# Reading the swaps in a minibinder for an AraC effector-binding domain

The starting design is a 90-residue minibinder that rests helices 1 and 3 against its target, an AraC effector-binding domain-containing protein from Actinomycetes.

Target sequence: METRIVGRSAFRLVGHATRVPLIHRGVNPYIQRHVAALPAQEHLRLKALGDAEPAGLLAVCADLDADYGEGSELTYLHGVAVSRSTQVPADLDVIEVPAGRWVVIRVVGPHPQMLQRTWADAATGWFPFNPWRLRPGPEIVAVSAPTDDPGSPTRELWLPVEPA

Starting design: EEEEEEEEDRKILRKFLKLIRRLLLRWMFEDGDDEEGDDDEEDDEEEEEELEEKEDKLEKSGWGNFNWRKYIRKIIGRFEIIKQLEEALQ

A model of the two together, with the target as the first chain:
């Protein structure tokens, strides 16, 4: 499992947010419907707006219940990361992210298993044996395509951490 | 030596968490994604027995008072939300 610790200054997550329940297994139909309602032009608009790390299009879960209870409410945002100085169109939702540390985990393998496997590896093989713990903050899945190899997307899981 | 005992306790915890990982992924992928490494359905009962054995070893080690169930439950909950996010991004 490929990991790195990244310190970030404060930034913003910008896009389209909605309140959804946590669903333990299978597809979350509220998230699925939210993303499906966005036209292709909106994804292009968001990609053009993003100017900070994490790069690319983001699936963000914020305001997470500490115990991850099924049916607990969270904020799902589909969007991009921008610096604090970036002008944000008034029709977009904003999540302010304070300065802090992140573990960035490269997501590899086949769909649909790759993120599930990555998270399981982190939970059972990384967090218990490394001097980091999760802290309150948004949890981010980032998908980007490098400009020099657009057919080879990068997928990352960004988790907010602090020293254990 | 204390260093050797701590290292052995870490191995016990590591083996236990590897089993938990395997069981978790099987639960998540029961709908057919489990084909690549699974050839023994009888192993489910043996794995439950293996889990009980490893849990007993963990309790008898220096981690006996560690509340690993609370820790794993917290991790599993966060795993569920990431899975749903991944599927929503398709």
């Amino acid at each position: 499992m490929e990991t790195r610790i990244v310190g970030r200054s404060a930034f913003r997550l910008v896009g389209h947010a909605t309140r959804v329940p946590l669903i333990h297994r299978g597809v979350n139909p509220y998230i699925q419907r939210h993303v499906a309602a966005l036209p292709a032009q909106e994804h292009l608009r968001l990609k053009a707006l993003g100017d900070a790390e994490p790069a690319g299009l983001l699936a963000v879960c914020a305001d997470l219940d500490a115990d991850y209870g099924e049916g607990s409410e969270l904020t799902y945002l589909h969007g991009v990361a921008v610096s604090r100085s970036t002008q944000v169109p008034a029709d977009l939702d904003v999540i302010e992210v304070p300065a802090g540390r992140w573990v960035v985990i490269r997501v590899v393998g086949p769909h649909p298993q790759m993120l599930q496997r990555t998270w399981a590896d982190a939970a059972t093989g990384w967090f218990p044996f490394n001097p980091w713990r999760l802290r309150p903050g948004p949890e981010i899945v980032a998908v980007s395509a490098p400009t020099d190899d657009p057919g080879s997307p990068t997928r990352e899981l960004w988790l907010p951490v602090e020293p254990a | 030596e204390e260093e050797e005992e701590e290292e052995e306790d870490r191995k016990i915890l590591r083996k236990f968490l590897k089993l938990i990982r395997r069981l978790l992924l099987r639960w998540m992928f029961e709908d057919g994604d489990d084909e690549e490494g699974d050839d023994d359905e009888e192993d489910d009962e043996e794995e439950e027995e293996e889990l009980e054995e490893k849990e007993d070893k963990l309790e008898k080690s220096g981690w006996g008072n560690f509340n690993w169930r609370k820790y794993i439950r917290k991790i599993i909950g966060r795993f569920e939300i990431i899975k749903q996010l991944e599927e929503a991004l398709q």

Binder helix 1 lies along the target helix spanning Q113 to T124 and reaches the loop at P128 and F129. Binder helix 3 sets nonpolar side chains against target L115, W119 and nearby strands, with polar contacts alongside.

All structures and outcomes here come from computation, not experiment. Each mutant is compared with its parent, the best design so far.

## 1. L24I and R78N

Should the L24I, R78N mutant be considered a downgrade from the parent?

Result: Yes, a predicted downgrade. In the parent, binder L24 has no steady contact, while R78 lies against target Y68, W119 and L134 and forms a salt bridge with E139. The mutant cannot be placed reliably. Short, neutral asparagine probably forfeits that bridge, though neither swap is tested alone.

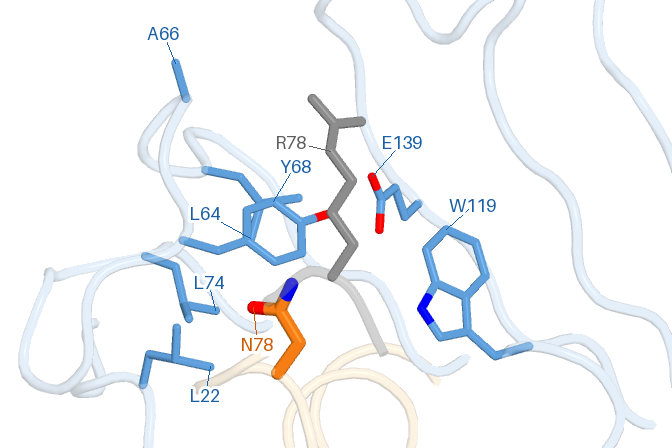
R78N, laid onto the parent's pose near target Y68, W119 and E139, with the old side chain gray, the new one orange and target residues blue. Each close-up shows one of several predicted models, with close polar atoms joined by dashes; the text counts only contacts that most of the models share.

## 2. R21Y and Q84D

After R21Y and Q84D, does the binder hold the target more or less avidly?

Result: Far less avidly, by prediction. Binder R21 pairs with target D121 in the parent, and binder Q84 hydrogen-bonds to target N28 and the I23 backbone. No dependable pose emerges. Tyrosine lacks arginine's charge and aspartate lacks glutamine's hydrogen-bond donor, so either could be responsible.

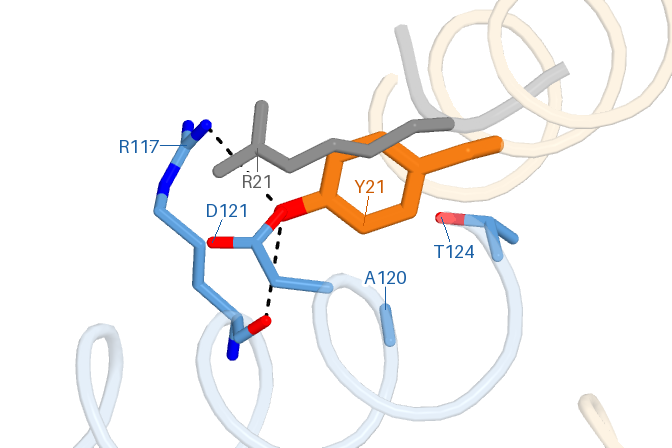
R21Y beside target R117, D121 and T124.

## 3. Y71P and I81Y

Where does the Y71P, I81Y mutant land relative to the parent?

Result: Below it in the prediction, with its placement uncertain. The parent's Y71 touches target P128, and its I81 fits among target L22, C61 and Y68. Proline may disturb helix 3, or tyrosine may crowd the isoleucine's site.

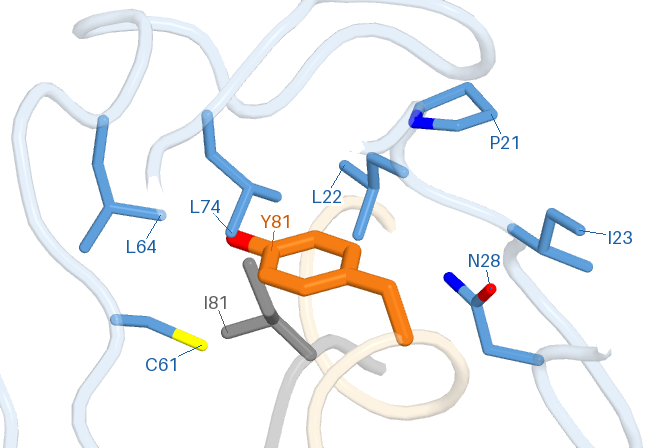
I81Y, laid onto the parent's pose near target L22, C61 and L64.

## 4. L17E and L25M

Is the L17E, L25M mutant a step down from the parent?

Result: Yes, a large predicted step down, with no trustworthy pose. On the parent's helix 1, L17 meets target T124, P128 and F129, while binder L25 meets target R117 and A120. A charge against the largely nonpolar loop patch is plausibly costly, but methionine may contribute too.

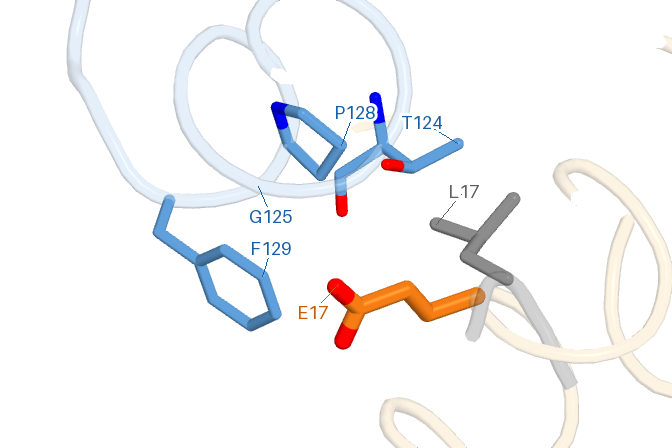
L17E beside target T124, P128 and F129.

## 5. Y71F and E86T

Do Y71F and E86T make binding tighter or weaker?

Result: Much weaker, as modelled. Binder Y71, next to target P128, loses its hydroxyl. Binder E86, which hydrogen-bonds to target H111 and touches L115, becomes shorter and less suited to a helix. Without a reliable structure, the two effects cannot be separated.

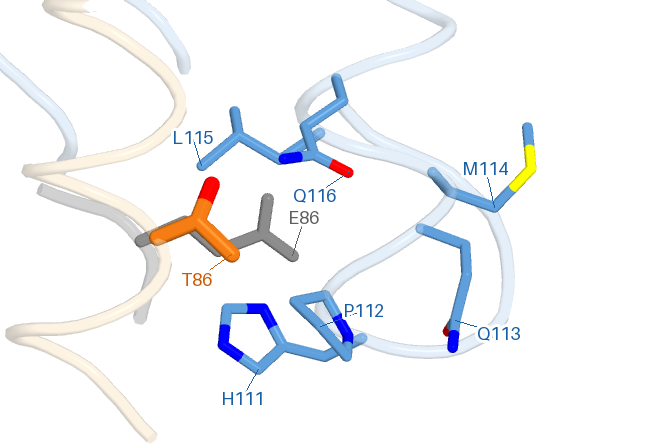
E86T near target H111 and L115.

## 6. L17M

Where does L17M stand against the parent?

Result: Above it, by prediction, so L17M is carried forward. Binder M17 keeps leucine's contacts with target T124 and P128 but not F129. Flexible, nonpolar methionine may fit this patch more comfortably, although the contacts do not explain the gain.

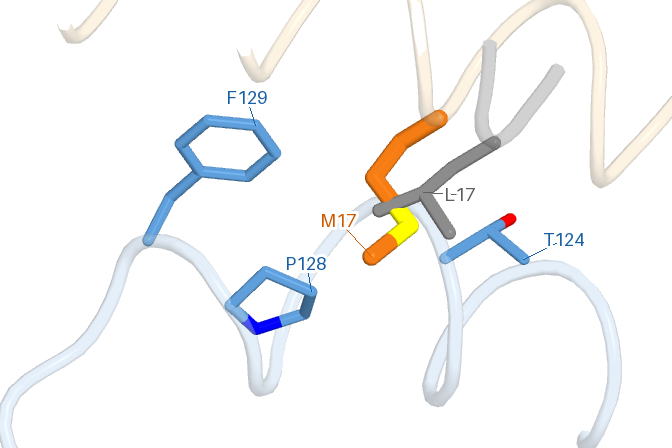
L17M beside target T124, P128 and F129.

## 7. E80D and E87W

Do E80D and E87W amount to a downgrade?

Result: Yes, a computed downgrade. Binder E80 rests on target H24, whereas D80 only grazes target G26 and V27. Binder position 87, previously without a steady partner, now reaches target V35 and H43. The binder shifts, and its L85 trades target Y76 for V143. The new contacts may come at the expense of helix 3's seating.

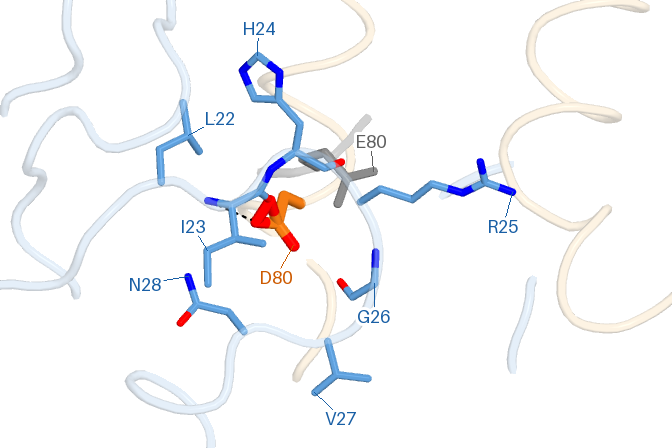
E80D beside the target loop from L22 to N28.

## 8. R78K and E86W

After R78K and E86W, is the target bound more or less avidly?

Result: More avidly, the prediction suggests, and both swaps join the parent. Binder K78 preserves arginine's salt bridge to target E139 and hydrogen bond to Y68. Binder W86 retains the hydrogen bond to target H111 and extends its packing to V107, V141 and R155. The broad indole ring is a likely contributor, but neither swap is isolated.

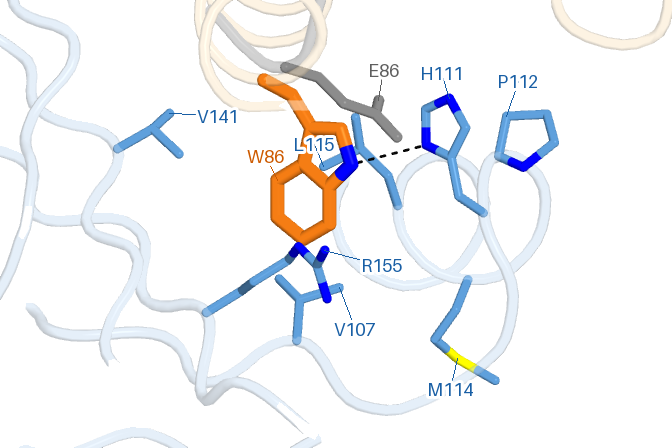
E86W among target V107, H111, L115, V141 and R155.

## 9. I75L and K83E

Where does the I75L, K83E mutant fall relative to the parent?

Result: About on par, as computed, so the parent stays. Binder L75 keeps a backbone hydrogen bond to target W119 but stops packing against it. At binder position 83, glutamate leaves target L115 for a salt bridge with R25 and a hydrogen bond to the G26 backbone. Losses elsewhere, including binder Y71's packing, may cancel these gains.

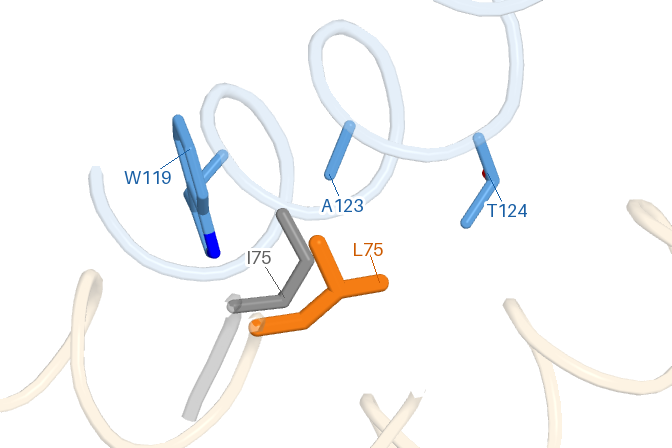
I75L near target W119, A123 and T124.

## 10. F29L and Q84N

Should the F29L, Q84N mutant count as a downgrade?

Result: Yes, a large one in the prediction. Binder L29 keeps target Q113 and adds Q116. Binder Q84 hydrogen-bonds to target N28 and the backbones of I23 and G26, whereas its shorter replacement bonds only to the N28 backbone. A looser hold on this loop is a reasonable explanation, though F29L may share the blame.

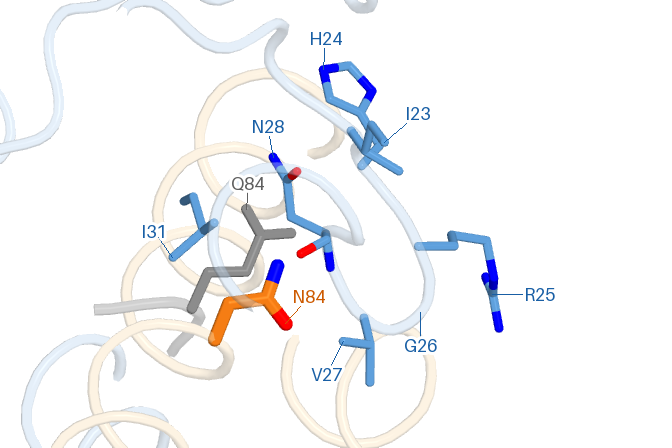
Q84N beside target I23, G26, N28 and I31.

## 11. G77K and E80D

With G77K and E80D, does the binder grip more or less firmly?

Result: Apparently neither; predicted binding is about unchanged, and neither swap is kept. Binder G77 scarcely reaches target Y68, while K77 lies against both Y68 and H24. Binder D80 exchanges packing on target H24 for a hydrogen bond to the R25 backbone. Binder Q84 loses its bond to target N28, perhaps offsetting the additions.

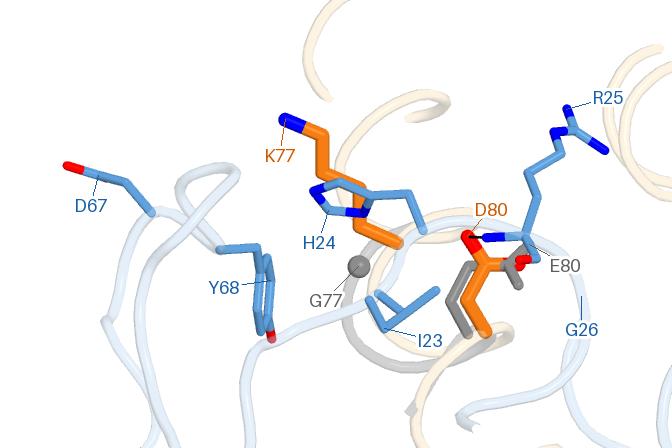
E80D and G77K near target H24, R25 and Y68.

## 12. G77L and E87K

Where do G77L and E87K place the mutant relative to the parent?

Result: Above it, as modelled, and both are carried forward. Binder L77 settles against target L22 and Y68, where glycine offers almost nothing. Binder K87 gives up glutamate's hydrogen bond to target H111 and touches V27. Leucine may add nonpolar contact and steady the helix, but the gain belongs to the pair.

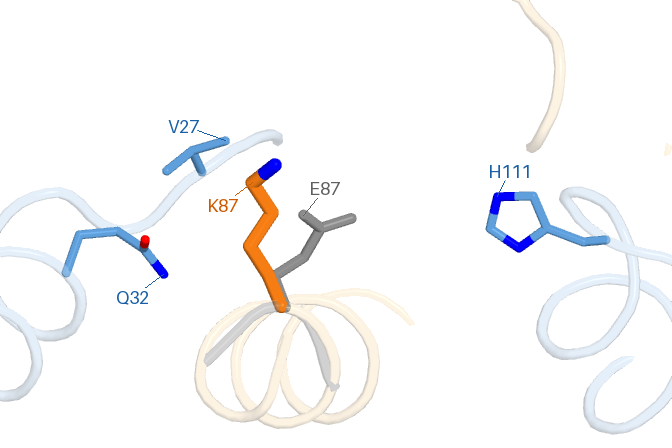
E87K with target V27, Q32 and H111.

## 13. I82R

Is I82R a step down from the parent?

Result: Yes, a steep predicted drop. Binder I82 nestles among target L115, W119 and L157, and the mutant finds no convincing pose. This hydrophobic pocket probably cannot accommodate a long, charged side chain, even with target E139 nearby.

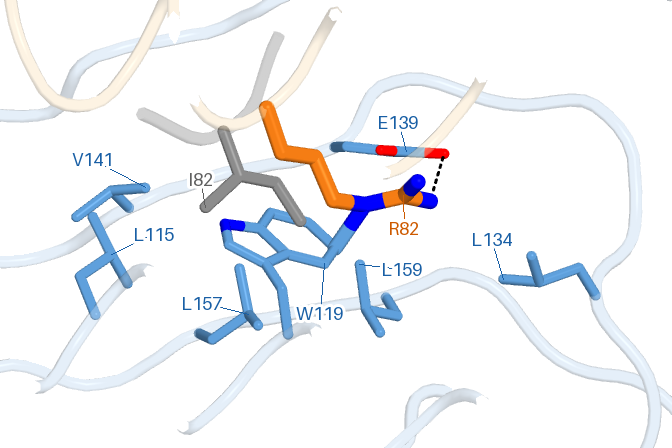
I82R among target L115, W119, E139 and L157.

## 14. Y71F

After Y71F alone, is binding more or less avid?

Result: Far less avid, by prediction. Binder Y71 hydrogen-bonds to the target A123 backbone and leans on P128, while F71 merely brushes A123. Binder L24, W27 and M28 also lose contacts. The hydroxyl appears to be an anchor, which may also help explain mutant 5.

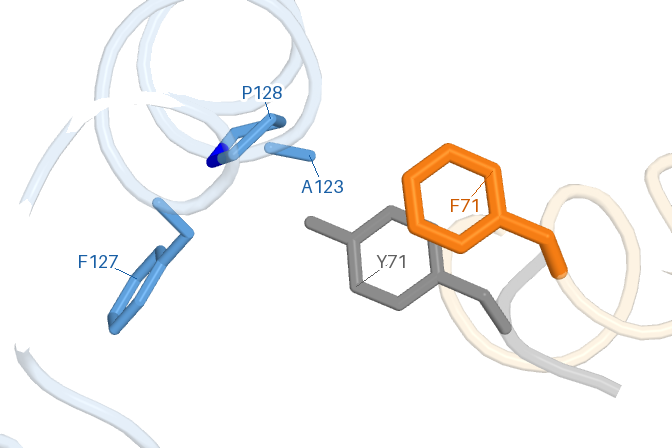
Y71F near target A123, F127 and P128.

## 15. L25R

Where does L25R land relative to the parent?

Result: Far below it, as computed. Binder L25 lies against target R117 and A120, but the arginine replacing it makes no lasting contact. Lost packing and repulsion from target R117 are both plausible causes.

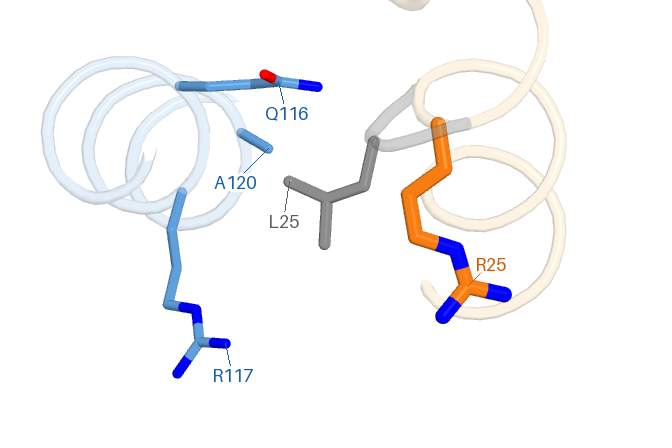
L25R beside target Q116, R117 and A120.

## What this target wants

The best design is mutant 12, which carries L17M, G77L, R78K, E86W and E87K. It is predicted to bind far better than the starting design, with a confidently modelled interface.

Final design: EEEEEEEEDRKILRKFMKLIRRLLLRWMFEDGDDEEGDDDEEDDEEEEEELEEKEDKLEKSGWGNFNWRKYIRKIILKFEIIKQLWKALQ

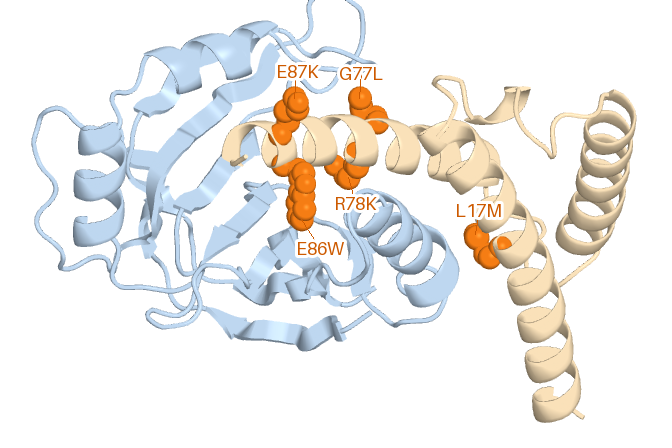
The final complex, with the target pale blue, the binder pale orange and side chains that differ from the start as orange spheres.

On binder helix 1, the predictions favor methionine at 17, facing target P128, and leucine at 25, beside target R117 and A120. On helix 3, they favor tyrosine at 71, bonding to the target backbone, and isoleucine at 82, in the pocket by target W119. Single swaps support each choice.

Paired swaps point, less certainly, to a positive charge at binder position 78 for target E139, glutamine at 84 for the target's I23 to N28 loop, and leucine at 77 and tryptophan at 86 for broader packing. Binder L85 and L89 cover the target's strands but remain untested.

The predictions disfavor arginine at binder positions 25 and 82 and removal of the Y71 hydroxyl. A negative charge at 17 and shorter side chains at 84 are probably also best avoided.